# A nanobody against ribosomal protein bL21

The starting design is a 120-residue nanobody that finds no reliable position on its target, the large ribosomal subunit protein bL21 of Gammaproteobacteria. Every structure and binding effect described here is a computational prediction, not a measurement.

Target sequence: MFAVFESGGKQHRVCEGDVVQLERLPADPGDEVVFDRVSLIASGDDVQVGTPYLDGGAVTGEVVEQGRARKIRVIKFKRRKNYMRTKGHRQHFTTVRITGISAA

Starting nanobody: QVKLQQSGGGLVQPGGSLRLSCAASESFDRRTLMGWYRQAPGNQRELVATIYNEHLTNYADSVKGRFTISRDNAKNTVYLQMNNLEPGDTAVYYCNLKKFIDAVLYTNYWGQGTQVTVSS

Predicted starting complex, target first:
Amino acid sequence: MFAVFESGGKQHRVCEGDVVQLERLPADPGDEVVFDRVSLIASGDDVQVGTPYLDGGAVTGEVVEQGRARKIRVIKFKRRKNYMRTKGHRQHFTTVRITGISAA
Amino acid sequence: QVKLQQSGGGLVQPGGSLRLSCAASESFDRRTLMGWYRQAPGNQRELVATIYNEHLTNYADSVKGRFTISRDNAKNTVYLQMNNLEPGDTAVYYCNLKKFIDAVLYTNYWGQGTQVTVSS
């Protein structure tokens, strides 16, 4: 069984037990979270698709950590000259362990 | 305001069983997470079990296989069946209800606490 849910303007495909990095959520490690913007749930041949979200669909999780992503590469081009330049940038993320998926 | 009324608990011998109950003043909805926490003297309050809807349960490792959380939507009540109790299970047990507004924001409600003592 897997689900697709929306958090932070992005879709995430998950199974129970997955540990995923999400756009920052205002929560502390150990906190429970409930995502109800679930667009798809699939179990074997059974697929439920939301319009846009499944009524009664939910993905539950537990916050593992609040952290910062590793540095990301930023490419800049200047007028009349092209060069590649890497600079450090860290984005905040929330790591969540998926504890359950419910269709209703 | 949601009110939580706990019942059950008491003194039991090692290996014994108890069932805790927690009745809510409002019906459970799709944004309701119910749970049980416990606190022994000198320790932080710790999670024991949670239930979301009738099927999604989560347990602390220390109680897995011995404790069962369940709920009765008709009675607005959550239960904790505690089997094979050990002295380490001695604590005040608190019922908890979270009403989520979004994925992370919730209103938090606690019951009054119920003493469970496991000793000879």

Residues are numbered sequentially along each chain, not by an antibody scheme. All substitutions are in the binder, and each mutant is compared with the parent sequence, the best design up to that point.

## The CDR1 and CDR2 loops

Do R30N and L33Y in CDR1, with Y52V in CDR2, help or harm binding?

Result: They are predicted to harm it. Neither mutant nor parent settles on the target, so no contact explains the loss. The parent stays.

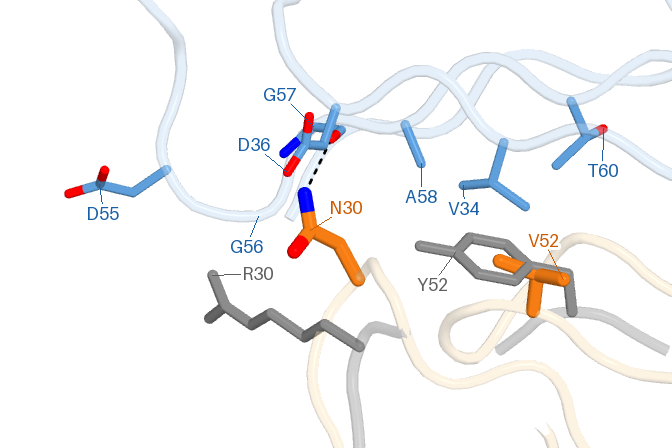
R30N and Y52V near target Val34, Asp36, Asp55 and Thr60, with old side chains gray, new ones orange and target residues blue. Each close-up shows one of several predicted models, with close polar atoms joined by dashes; the description keeps to bonds found in a majority of the models.

Are Y52H, N53S and L56G, all in CDR2, likely to hurt the interaction?

Result: Yes, the prediction is worse. All three side chains shrink, but the placement remains too uncertain to say what is lost. They are dropped.

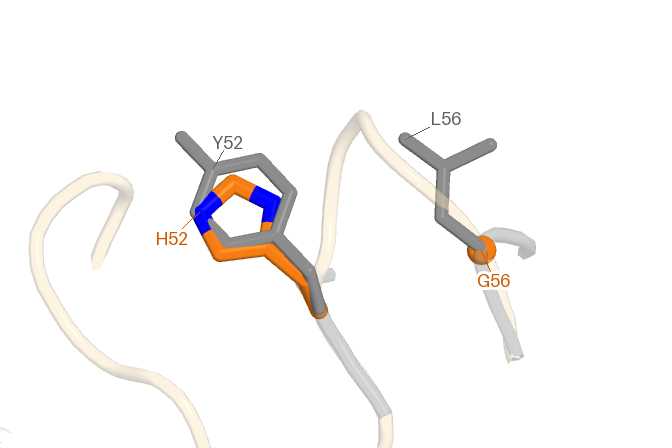
L56G and Y52H, with the old binder laid onto the new pose and no target residue close enough to draw.

Does Y52F tend to improve or spoil binding?

Result: It is predicted to do neither. Without the hydroxyl, the ring now has a definite place against target Val34, Ala58 and Thr60, but this brings no clear gain, and Tyr52 stays.

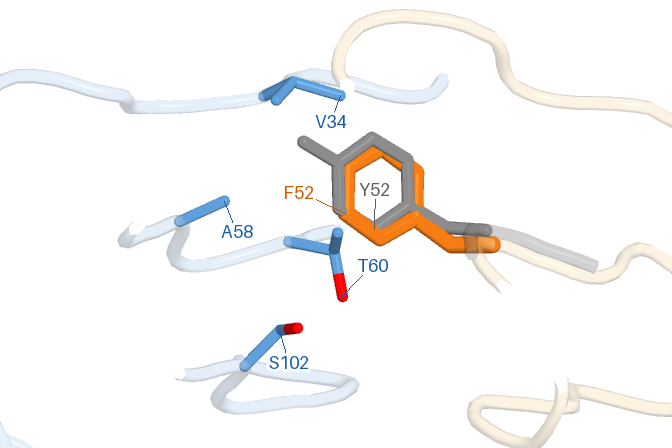
Y52F with target Val34, Ala58, Thr60 and Ser102.

## CDR3 and its neighbours

Does D102P in CDR3 push affinity up or down?

Result: Up, in the prediction. The parent has no dependable placement, whereas the mutant settles with Pro102 grazing target Asp36 and Arg37. Proline may help by stiffening the loop or by removing a negative charge near Asp36. This mutant becomes the parent.

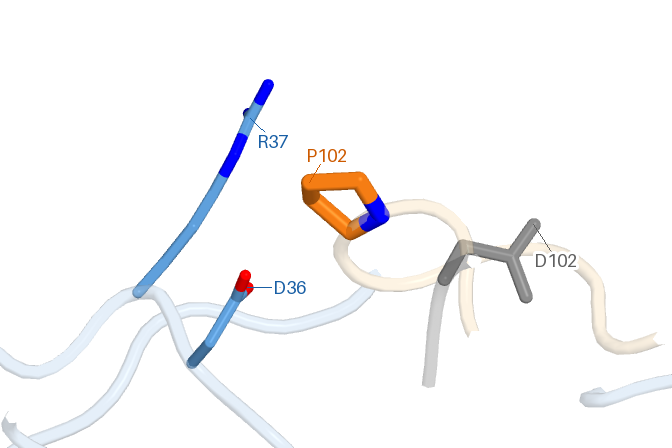
D102P with target Asp36 and Arg37.

True or false: L33M in CDR1, with A103P and L105Y in CDR3, strengthens binding?

Result: True, predicted binding improves. Where Ala103 makes no lasting contact, Pro103 rests on target Phe35 and forms a backbone-to-backbone hydrogen bond with target Val34. Met33 keeps the leucine's contact with target Glu32 but loses that with Val34, and Tyr105 lies on target Pro26 as Leu105 does.

The surroundings shift too. Target Glu32 trades hydrogen bonds from binder Thr50 and Asn58 for a salt bridge with Lys98 and packing from Phe100. Binder Val104 reaches target Pro26, while binder Asn53 loses its hydrogen bond to target Ser102. The gain may reflect a better-seated CDR3, though no single substitution can be credited. All three are kept.

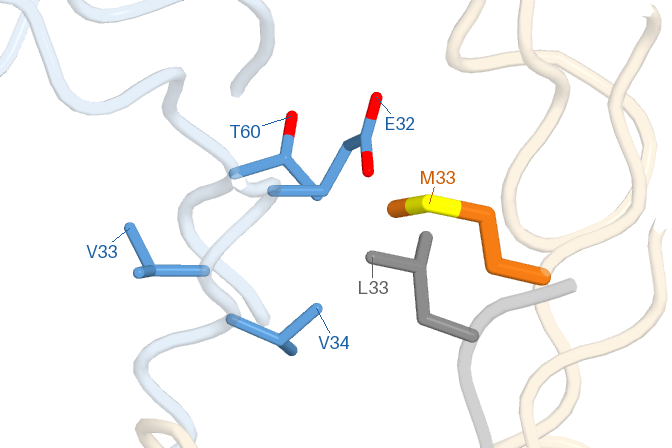
L33M with target Glu32, Val33, Val34 and Thr60.

How does R30S in CDR1 affect recognition of the target?

Result: Predicted recognition looks essentially the same. Arg30 forms a salt bridge with target Asp55, and serine makes no lasting contact, so that bridge seems to contribute little in this parent. Arg30 stays.

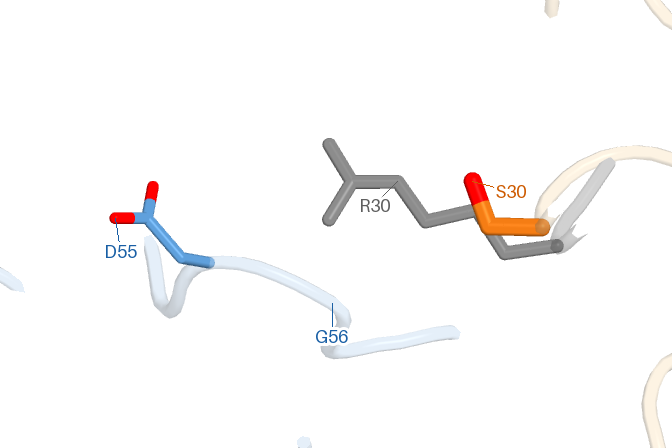
R30S with target Asp55 and Gly56.

Does T107D in CDR3 help or harm binding?

Result: Neither, really, by prediction. Neither threonine nor aspartate engages the target, which may be why the added charge is tolerated. The parent is unchanged.

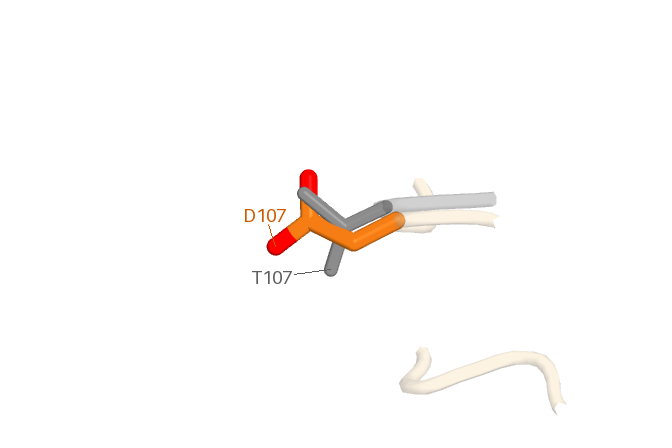
T107D, with no target residue close enough to draw.

Are Y52W in CDR2, with P102I and Y106H in CDR3, likely to hurt the interaction?

Result: Yes, they are predicted to hurt it badly. In the parent, Tyr52 lies on target Val34, Ala58 and Thr60, Pro102 meets target Asp36, and Tyr106 brushes target Asp31. The mutant has no reliable placement at all. Tryptophan may be too bulky, or the loop may need its proline, but the causes cannot be separated. None is kept.

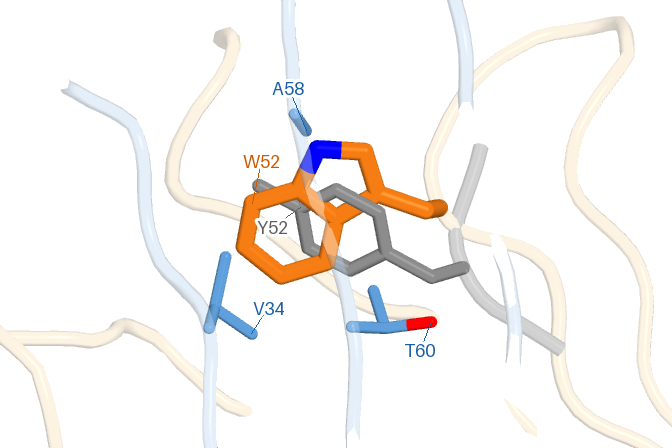
Y52W with target Val34, Ala58 and Thr60.

Do M34V in CDR1, with K99R and Y106K in CDR3, tend to improve or spoil binding?

Result: They improve predicted binding greatly. Yet none of the new side chains holds a contact with the target, and of the old ones only Tyr106 even brushes it, at Asp31. Elsewhere, binder Leu56 gains target Ala58, Tyr105 gains target Asp31, and Pro103 takes over target Leu25 from Val104. The effect may therefore be indirect, through loop shape or the added positive charge near an acidic surface. The trio forms the new parent.

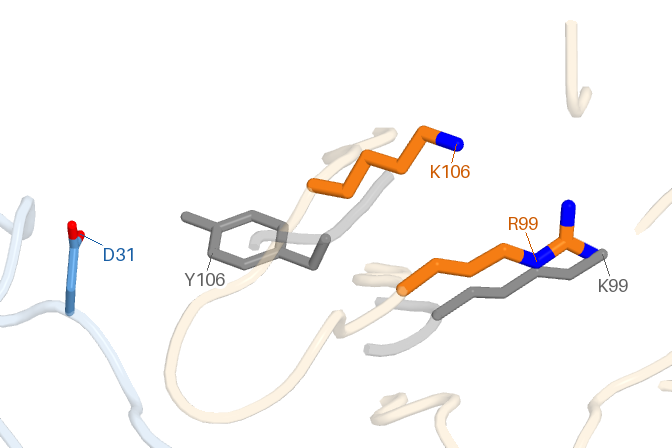
Y106K and K99R with target Asp31.

## The loops facing the target's strands

Do T57S in CDR2, with F100Y and Y105R in CDR3, push affinity up or down?

Result: Far down, as computed. Ser57 loses a faint touch on target Thr99. Tyr100 keeps the phenylalanine's packing on target Glu32, Val33 and Val34 and adds a hydrogen bond to the Glu32 backbone. Arg105 replaces ring packing on target Asp31 with a salt bridge. New polar bonds evidently do not ensure a gain, and the parent stays.

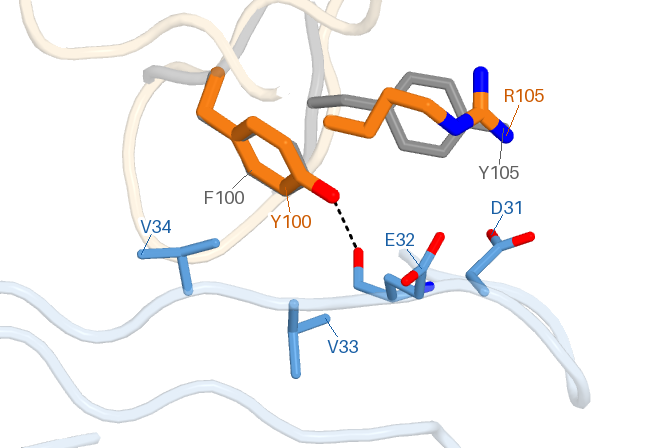
F100Y and Y105R with target Asp31, Glu32, Val33 and Val34.

True or false: R31Y in CDR1, N58Y in CDR2 and F100I in CDR3 strengthen binding?

Result: False; predicted binding gets much weaker. Tyr31 hydrogen-bonds to target Asp36 and packs against it, but forfeits the arginine's salt bridge. Tyr58 leaves target Thr99 and only skims Arg97. Ile100 retains just target Val34 from the stretch the ring covers, and binder Leu56 loses target Ala58. Any of these could contribute, and the mutant is dropped.

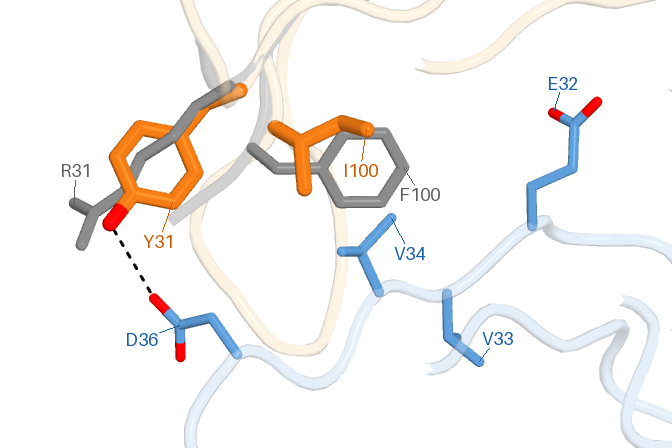
F100I and R31Y with target Glu32, Val33, Val34 and Asp36.

How does R30S affect recognition in the present parent?

Result: Predicted recognition suffers severely, and the binder loses its settled position. Arg30 has no lasting target contact here, so the contacts do not explain this. A substitution that is neutral in one background can be costly in another. Arg30 stays.

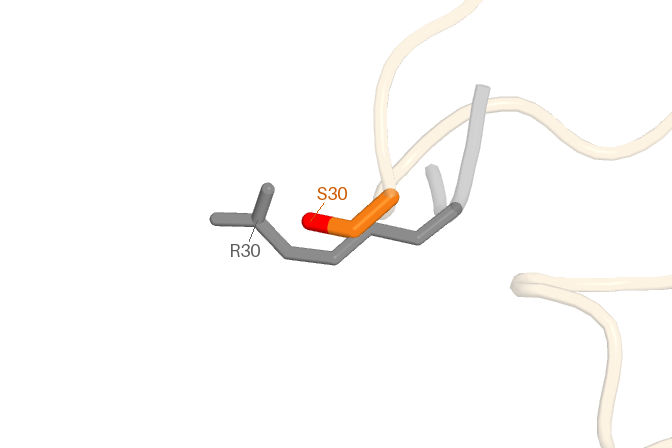
R30S, with no target residue close enough to draw.

Does F100Y alone help or harm binding?

Result: It is predicted to harm it greatly. The ring still covers target Glu32 to Val34, and the hydroxyl again bonds to the Glu32 backbone. Perhaps that bond does not repay the cost of stripping water from the hydroxyl. This substitution could by itself account for the loss in the earlier mutant with T57S and Y105R. Phe100 stays.

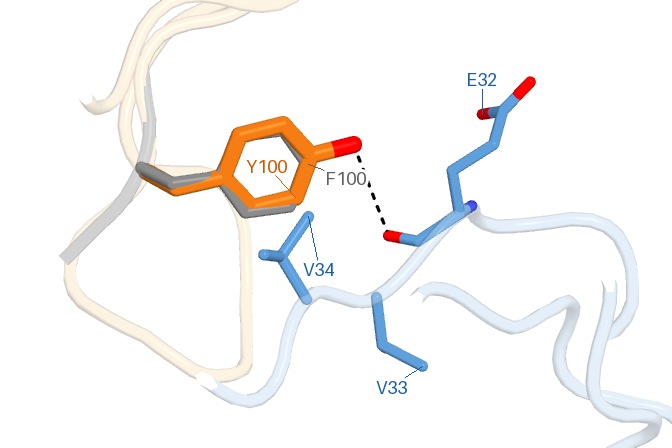
F100Y with target Glu32, Val33 and Val34.

## The CDR3 tip and CDR2 flank

Are P102D, P103V and Y105I likely to hurt the interaction?

Result: Yes, the prediction is far worse. Asp102 gives up the proline's contact with target Asp36 and only grazes Val34. Val103 preserves the backbone bond and the packing on target Leu25 and Phe35, even adding Val33, while Ile105 still meets target Asp31. However, binder Tyr52 loses target Thr60, and Asn58 loses target Thr99. Without its prolines, the loop may hold the binder less precisely. The parent stays.

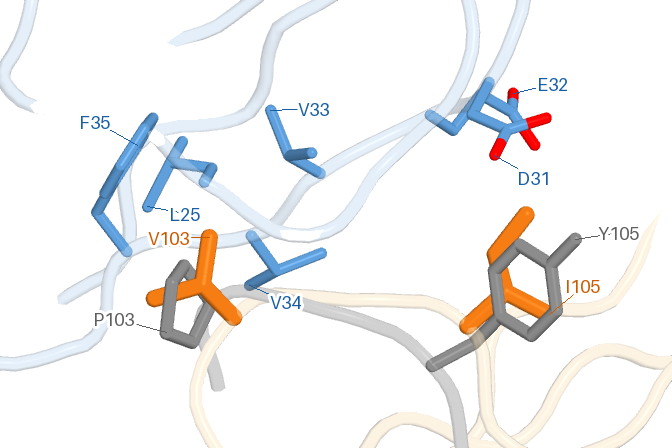
P103V and Y105I with target Leu25 and Asp31 through Phe35.

Does T57Q in CDR2 tend to improve or spoil binding?

Result: Neither, the prediction suggests. The threonine's light touch on target Thr99 disappears, as does binder Tyr52's contact with target Ala58, apparently at little cost. Thr57 is retained.

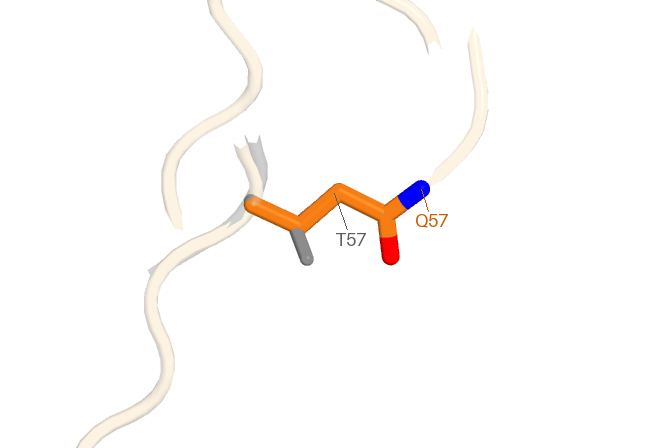
T57Q, with no target residue close enough to draw.

Do P102D, P103A and Y105L push affinity up or down?

Result: Predicted affinity goes sharply down. These substitutions restore the starting residues. Asp102 forms a salt bridge with target Arg37 but sits near the like charge of Asp36. Ala103 keeps the backbone bond and target Phe35 but loses Leu25. Leu105 no longer holds target Asp31, and binder Leu56 loses target Ala58. Repulsion, flexibility and thinner packing may all contribute. The parent stays.

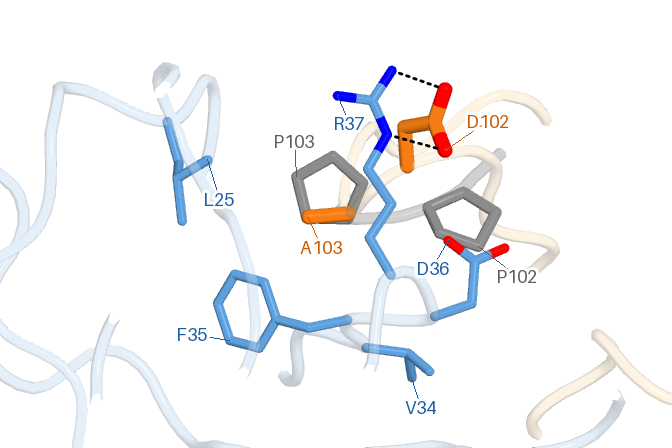
P103A and P102D with target Leu25, Val34, Phe35, Asp36 and Arg37.

## What the target wants

The best design carries L33M, M34V, K99R, D102P, A103P, L105Y and Y106K. It has a confidently modelled interface and is predicted to bind far better than the start.

Final sequence: QVKLQQSGGGLVQPGGSLRLSCAASESFDRRTMVGWYRQAPGNQRELVATIYNEHLTNYADSVKGRFTISRDNAKNTVYLQMNNLEPGDTAVYYCNLKRFIPPVYKTNYWGQGTQVTVSS

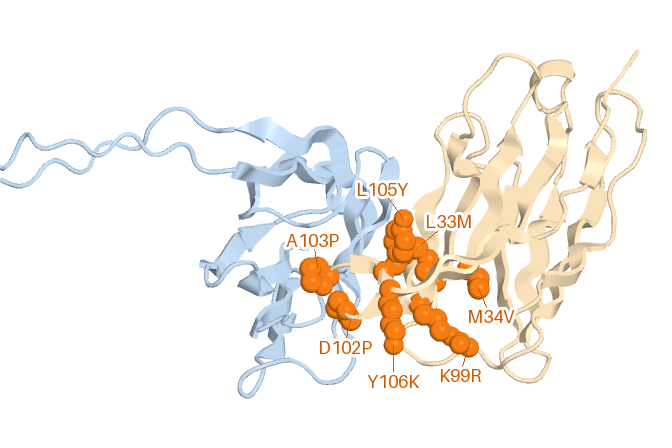
The whole final complex, with the target pale blue, the binder pale orange and side chains that differ from the start as orange spheres.

The predictions favor a CDR3 laid along target Asp31 to Asp36. They prefer phenylalanine at binder position 100, prolines at 102 and 103, with the latter's backbone bonded to target Val34, and Val104 and Tyr105 packed against target Pro26 and Asp31.

The target's acidic residues have complementary partners in the model: Asp36 pairs with binder Arg31, and Glu32 with Lys98, supported by Met33 and a hydrogen bond from framework Tyr37. In CDR2, the ring of Tyr52 and the hydrophobic Leu56 cover the patch around target Ala58 and Thr60, Asn58 rests on target Thr99, and His55 bonds to the backbone of target Ala104. Binder Val34, Arg99 and Lys106 are favored as a group despite making no steady contact.

The clearest things to avoid are tyrosine at binder position 100 and serine at 30 in this background. Combinations that remove the CDR3 prolines also fare poorly, while positions 57 and 107 tolerate the substitutions tried. Above all, the predictions favor preserving the loops' fit over simply adding hydrogen bonds or salt bridges.